Antibody mutations against a ribonuclease P protein

A loop lysine, touched by both antibody chains at once, marks this site on the Ribonuclease P protein component from the Parcubacteria group.

Target sequence: MLNKKERLTKKEFDRFFSSGRRFHSPLFTLIHSQETSFHGAVVVGKKVFKRAVDRNRLRRRLYNILYRLSRESEQSGVYIILTKPQAGMVSFDELKKALESLVTQSLKTRT

Starting antibody Fv: VH: QVQLQESGPGLVKPSQTLSLTCSFSGFDFIEMFQAVGWIRQPSGKGLEWLAHIFSRGVTQYNPSLKSRLTISKDTSKNQVSLKITSVTAADTAVYFCAHRDFADQFLDYWGQGTLVTVSS VL: DIQMTQSTSSLSASVGDRVTITCRASQSLTFDVNWYQQKPGKAVKLLIYYASNLESGVPSRFSGSGSGTDYTLTISSLQQEDFATYFCQQLYGTPLTFGQGTKLEIK

In silico complex, binder last:
């Protein structure tokens, strides 16, 4: 799980949600911003899972993947993950692989 | 149960400002990831997205119309308003408001629409 | 801007027919396509979200499919209440854009 400093405040979320660059996959939309520190947010909507307990479980899994990426790869930047319904229908290994690929893609695109 | 209702002037003269109001119920426009948007449809034509506003005030506009559009909210009244300045006959359309759950990124509930005619 | 094209503006069909309505995007999408039903004087209804997911309360005779640039809405056995105009919509990019619509009429 991301610690308190690695999560986005409401104000930070709104700013980066508006200004970030979008990268798409079948499971996620990634909104990425270049920043010196690491921050993450995961959004799971009711169309992915109707029950809050299931949404929270998926959210925790994705936060765990982001946490490991931040430590293993020394990643910096802001990562907002919007989930699509198909993210609720795949294994953890598929989620991990898909998110890692998308994060890697976001780092290759520099302006 | 989510419901949306548009209200507008019906008739507007060219060069004036068109003002529309969306009144809604069945959700509180204070929750995260809520948005209300405006879509219009000229007679016998397709749908054109105009703008939406999120519960915390972030706005997005169709770039082709951005200079003429202003979207705003009054959360205490459960209302969202749209203004279109300098209207012409091309702005004659049925105007819809719609709810968007931003986490799911689709327009799940729509109003019935209100016709606005721009005529001398 | 991402353009959504419904090449067929009008379709005639009979009750019981299988109907397919197509939508083409100007670029490849990752299933970010919705389908809506519009009847005169009524609120527009969401039918299908993310290409293939059926909205709650929508009859199972409606289905969606597609990937990349090509998406379809299928009605497996047309009912009298299904005569309406159908729109695809992309949510991949901004601005949000819709197809021109396909009007489904009684033969």

Every structure and outcome here is computed, and nothing is measured in a laboratory. Antibody residues carry HC (heavy chain) or LC (light chain) and are numbered sequentially along each chain; unprefixed residues are the target's. Each round mutates the template, the best design so far, which changes only where stated.

Round 1. HC R56 touches K10 and forms a salt bridge with D14, HC Q105 grazes L82, and LC Y92 lies against H24. What does HC R56→K + HC Q105→M + LC Y92→Q do? Result: The calculation disfavors it. HC M105 meets L82 and LC Q92 keeps H24, but HC K56 loses the salt bridge, a possible cause.

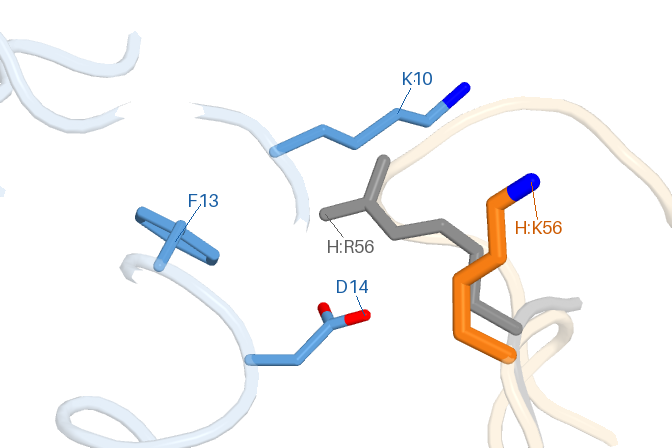
HC R56→K near K10, F13 and D14, with the old side chain gray, the new one orange and target residues blue. Dashes in these pictures mark polar contacts in a single prediction; some don't hold up in repeat predictions, and the text doesn't count them.

Round 2. HC D104 hydrogen-bonds to the K46 and K47 backbone, LC Y49 rests on K47 and P85, and LC E55 pairs with K47. How does HC D104→I + LC Y49→L + LC E55→Y fare? Result: It is far less likely to bind, by the model. No reliable pose emerges, so its contacts are unknown, but stripping acidic partners from K47 is a plausible cost.

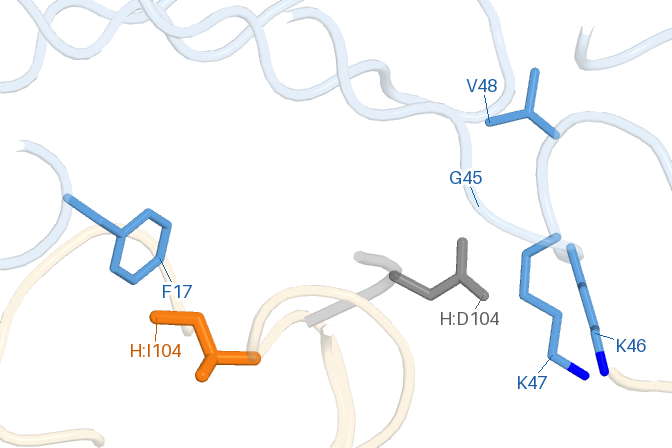
HC D104→I, laid onto the template's pose, near G45, K46 and K47.

Round 3. HC R56 lies against K10 while pairing with D14. What follows from HC R56→S alone? Result: The mutation is expected to enhance affinity and enters the template. HC S56 hydrogen-bonds to D14 and touches K10 and K11. HC I30 and HC M32 now reach K10, and HC F54 reaches D14, though LC T30 loses its bond to S25. A small, neutral side chain probably lets the heavy chain settle beside these lysines.

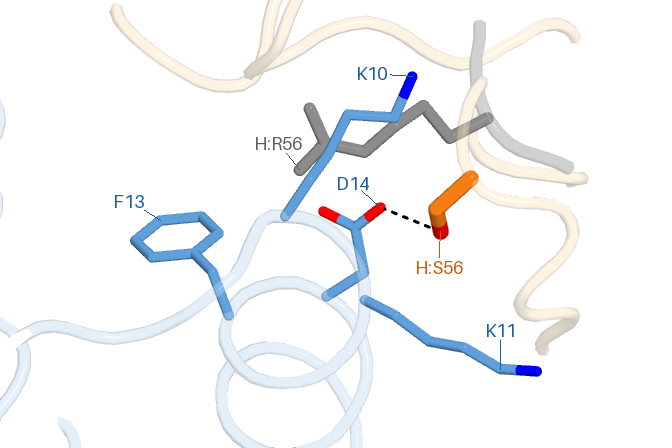
HC R56→S beside K10, K11 and D14.

Round 4. HC M32 contacts K10 and F13, HC D104 holds the K46 and K47 backbone, and HC F106 leans on K47. What about HC M32→E + HC D104→G + HC F106→W? Result: Binding is less likely, by the model. HC W106 still meets K47, but HC E32 leaves F13 and HC G104 makes no lasting contact. Either loss could matter.

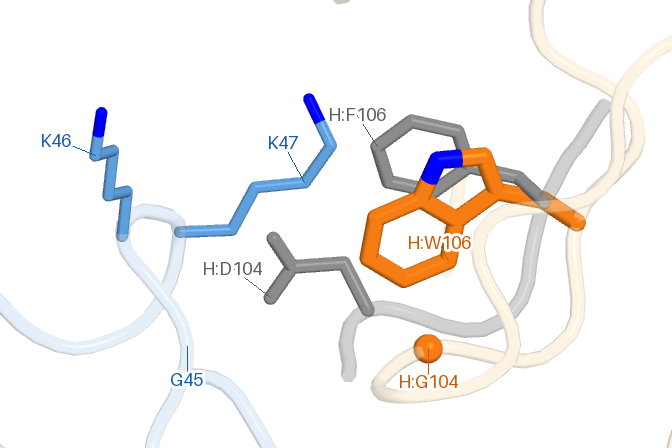
HC D104→G + HC F106→W near G45, K46 and K47.

Round 5. HC S56 sits against K10 and K11 and hydrogen-bonds to D14. How does HC S56→Y compare? Result: It is disfavored by the calculation. Tyrosine still touches both lysines but bonds to D14 through backbone, suggesting that a bulky ring cannot reproduce serine's close fit.

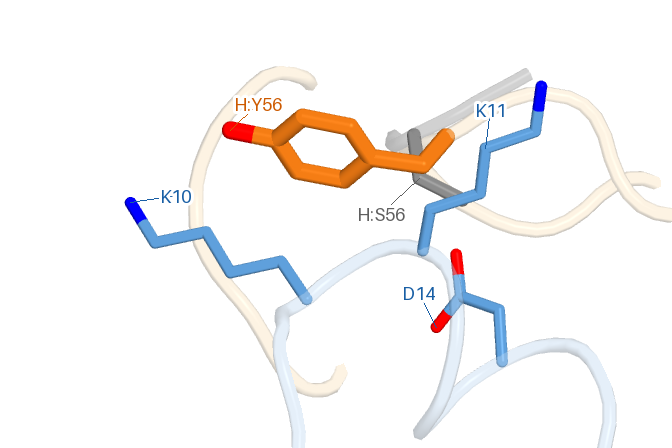
HC S56→Y beside K10, K11 and D14.

Round 6. HC I30 and LC Y92 make backbone hydrogen bonds to K10 and H24 respectively, while LC T30 bonds to K84 through both backbone and side chain. What comes of HC I30→V + LC T30→S + LC Y92→K? Result: Affinity is expected to fall. The backbone bonds survive, but LC S30 lacks the side-chain bond to K84, which may contribute.

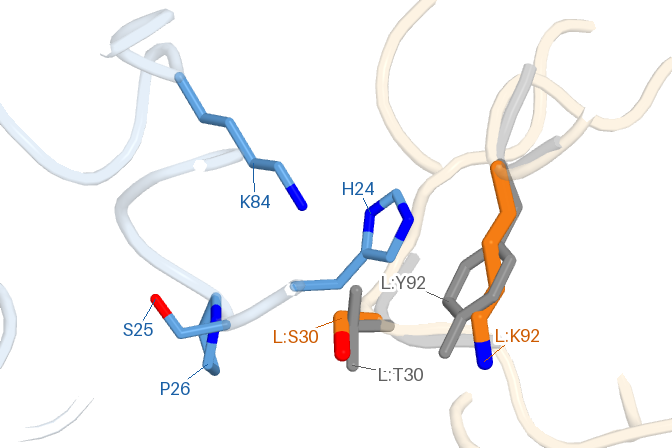
LC T30→S + LC Y92→K near H24, S25 and K84.

Round 7. HC A103 skims V43, G45 and T83, HC D104 holds the K47 loop, and LC T30 bonds to K84. How does HC A103→F + HC D104→W + LC T30→W rank? Result: The calculation disfavors the set. HC F103 covers V43 through G45, and HC W104 spreads from K47 to P85. Hydrogen bonds to the loop and the side-chain bond to K84 vanish, however, and added packing apparently cannot compensate.

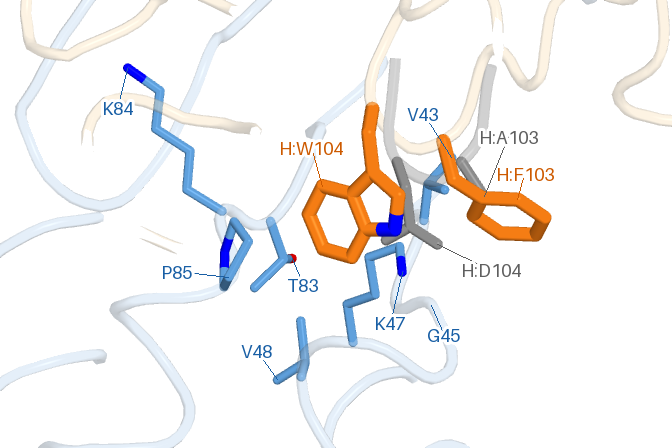
HC A103→F + HC D104→W among V43, G45, K47, K84 and P85.

Round 8. HC I30 hydrogen-bonds to K10 through its backbone. What does HC I30→T change? Result: Predicted affinity stays about level. Threonine makes the same bond, as might be expected of a backbone interaction.

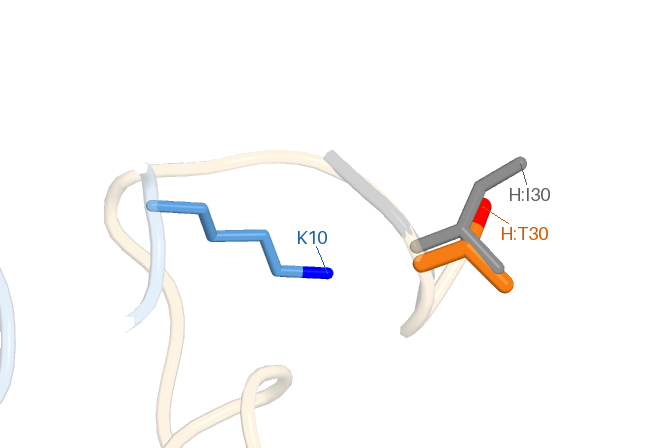
HC I30→T next to K10.

Round 9. HC F54 rests on D14 and F17, HC S56 bonds to D14, and LC T30 bonds to K84. What is the effect of HC F54→L + HC S56→T + LC T30→P? Result: The set is expected to reduce affinity sharply. HC T56 keeps its bond, but HC L54 leaves D14, and LC P30 loses H24 and K84. Disturbing separate patches together may explain the size of the drop.

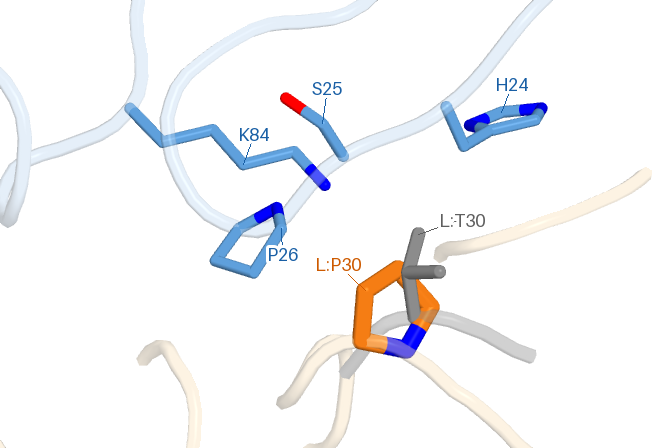
LC T30→P near H24, S25, P26 and K84.

Round 10. HC F102 contacts F17, HC A103 brushes V43, and LC Y92 meets H24. Where does HC F102→M + HC A103→V + LC Y92→H land? Result: The calculation has no clear preference. HC M102 adds F13, HC V103 settles on V43 and LC H92 retains H24. These gains may be offset by HC R100 approaching the like-charged R22.

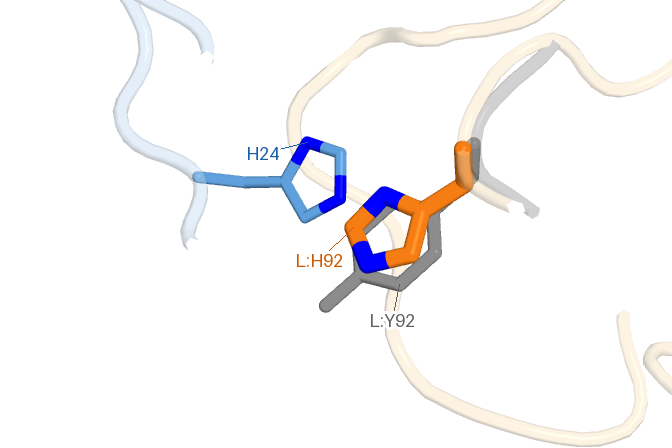
LC Y92→H against H24.

Round 11. HC D104 bonds to the K46 and K47 backbone, HC Q105 touches L82, and LC Y92 meets H24. What happens with HC D104→E + HC Q105→R + LC Y92→A? Result: Binding is about equally likely, by the model. HC E104 keeps G45 and the K46 bond, HC R105 leaves L82, and LC A92 preserves the H24 contacts. Glutamate seems an adequate stand-in in this combination.

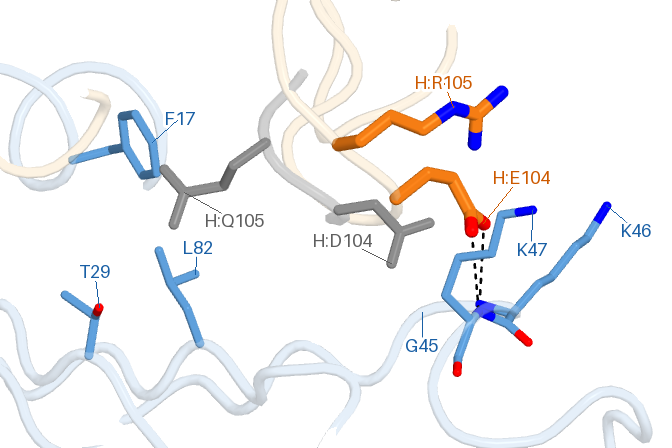
HC D104→E + HC Q105→R near G45, K46, K47 and L82.

Round 12. HC D104 lies against G45 and K47, bonding to that loop's backbone. What does HC D104→K do by itself? Result: It is expected to reduce affinity. Only packing with K47 remains. Lysine's side chain cannot accept hydrogen bonds from backbone amides, and its charge probably sits poorly beside K46 and K47.

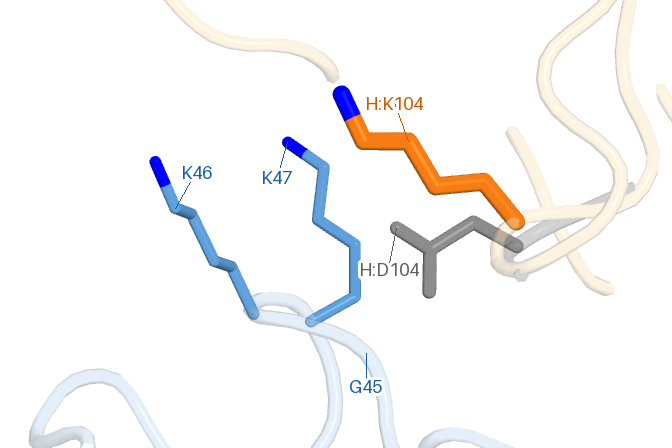
HC D104→K beside G45, K46 and K47.

Round 13. LC F31 touches P26, LC Y50 covers K84 and P85, and LC T94 grazes R22. How does LC F31→W + LC Y50→I + LC T94→Y fare? Result: It is neither favored nor disfavored by the calculation. LC W31 adds Q86 and LC Y94 rests on R22, while LC I50 gives up K84, so gains and losses may cancel.

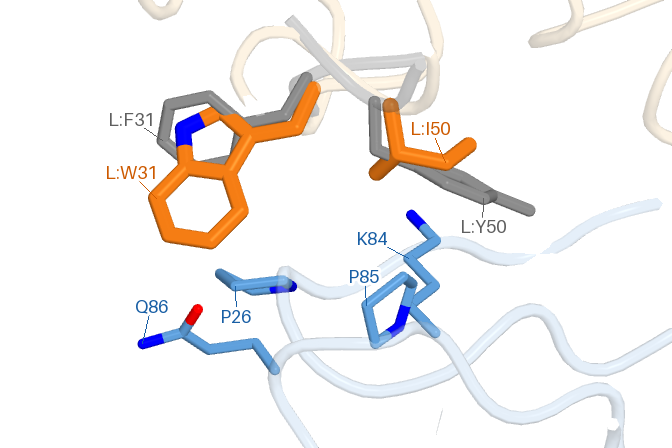
LC F31→W + LC Y50→I near P26, K84, P85 and Q86.

Round 14. LC T30 contacts H24 and S25 and hydrogen-bonds to K84. What about LC T30→P alone? Result: The variant is less likely to bind, by the model. Proline packs along H24, S25 and P26 but makes no bond to K84. Its lack of a hydroxyl and its constrained backbone are likely reasons.

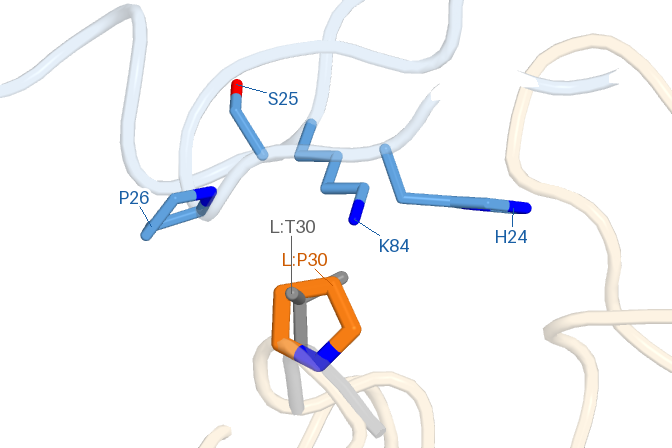
LC T30→P beside H24, S25, P26 and K84.

Round 15. HC I30 bonds to K10, HC F54 lies on D14 and F17, and HC S56 bonds to D14. What follows from HC I30→E + HC F54→S + HC S56→Y? Result: The calculation disfavors it. HC E30 hardly reaches K10, HC S54 bonds to D14 but leaves F17, and HC Y56 loses D14. Since this tyrosine is disfavored alone, the other mutations' share is unclear.

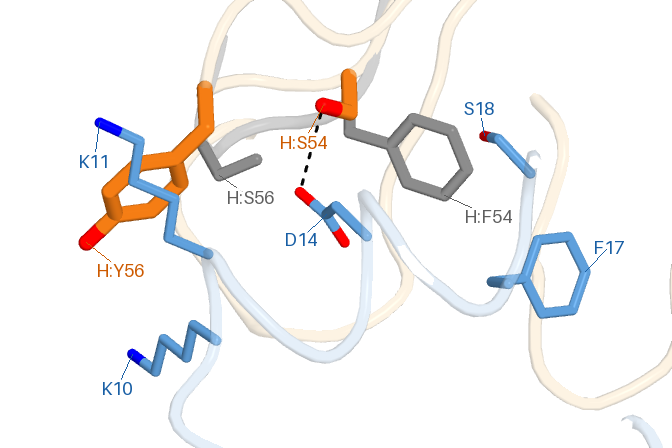
HC F54→S + HC S56→Y near K10, K11, D14 and F17.

Round 16. HC I30 bonds to K10, HC F106 leans on K47, and LC L91 has no stable target contact. How does HC I30→T + HC F106→T + LC L91→H compare? Result: The calculation favors it, and all three mutations join the template. HC T30 keeps its bond, while neither HC T106 nor LC H91 steadily touches the target. HC V58 gains R15, but packing on G45 and L82 lapses. These contacts do not explain the gain.

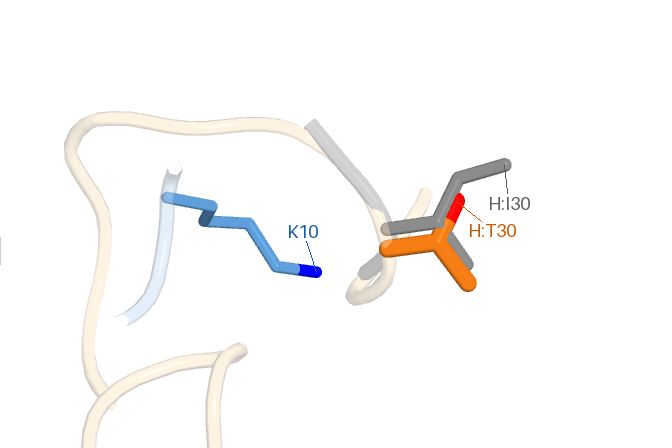
HC I30→T beside K10.

Round 17. HC F102 touches F17, HC T106 has no regular partner on the target, and LC F31 rests on P26. What comes of HC F102→I + HC T106→D + LC F31→N? Result: This variant is more likely to bind, by the model, and becomes the template. HC I102 spans F13 and F17, HC D106 forms a salt bridge with K47, and LC N31 leaves P26. HC D104 engages G45 and the K46 and K47 backbone. A better charge match at this loop is a plausible reason, though no mutation is isolated.

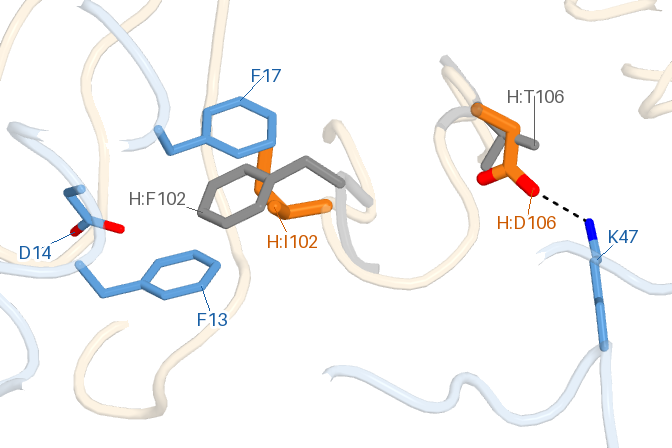
HC F102→I + HC T106→D near F13, F17 and K47.

Round 18. HC T30 and LC Y92 make backbone bonds to K10 and H24 respectively, and HC S56 bonds to D14. What does HC T30→N + HC S56→R + LC Y92→P do? Result: It is expected to reduce affinity. Each of those bonds disappears, as does the one from HC D104 to K46. HC R56 also brings positive charge close to K10, probably adding to the cost.

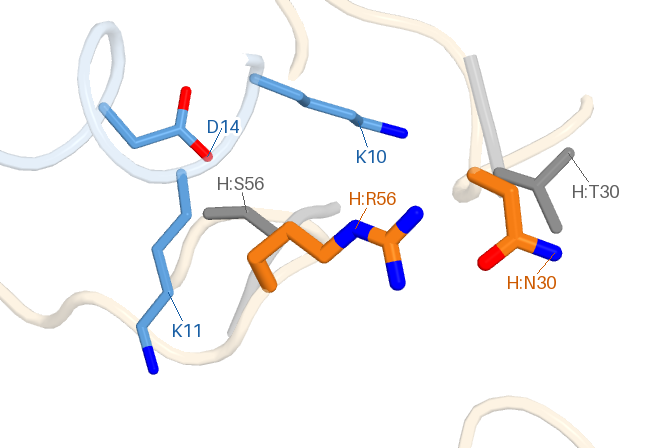
HC T30→N + HC S56→R near K10, K11 and D14.

The best design comes from round 17 and differs from the start by HC I30→T + HC R56→S + HC F102→I + HC F106→D + LC F31→N + LC L91→H. The calculation strongly favors it over the start and predicts its interface with confidence.

Final sequence: VH: QVQLQESGPGLVKPSQTLSLTCSFSGFDFTEMFQAVGWIRQPSGKGLEWLAHIFSSGVTQYNPSLKSRLTISKDTSKNQVSLKITSVTAADTAVYFCAHRDIADQDLDYWGQGTLVTVSS VL: DIQMTQSTSSLSASVGDRVTITCRASQSLTNDVNWYQQKPGKAVKLLIYYASNLESGVPSRFSGSGSGTDYTLTISSLQQEDFATYFCQQHYGTPLTFGQGTKLEIK

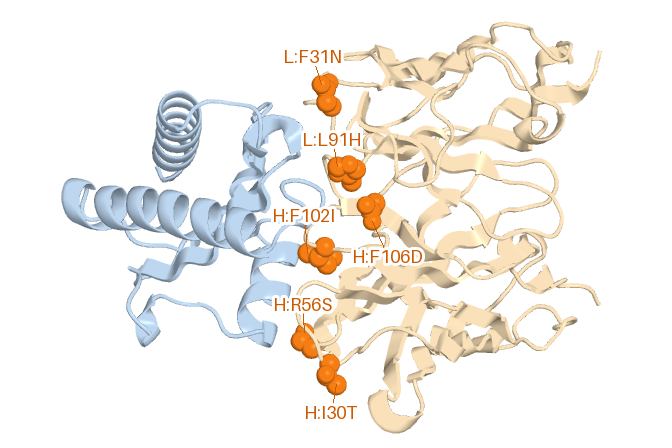
The whole final complex, with the target pale blue, the binder pale orange and side chains that differ from the start as orange spheres.

The predictions favor acidic side chains around the K46 and K47 loop. HC 104 suits aspartate, with glutamate tolerated in one combination, to accept backbone hydrogen bonds, while HC D106 and LC E55 pair with K47. Beside K10, K11 and D14, the preferred HC 56 residue is a small, neutral serine. F13 and F17 take hydrophobic partners, supplied by HC M32, HC F33, HC F54 and HC I102, though their separate contributions are untested.

On the light chain, the predictions favor threonine at LC 30 for its hydrogen bonds to K84, with LC D32 pairing with that lysine and LC Y49 and LC Y50 covering P85. LC 92 keeps its backbone bond to H24 with every residue tried except proline. The calculations argue against lysine at HC 104, arginine or tyrosine at HC 56, proline at LC 30, and trading well-placed hydrogen bonds for bulk.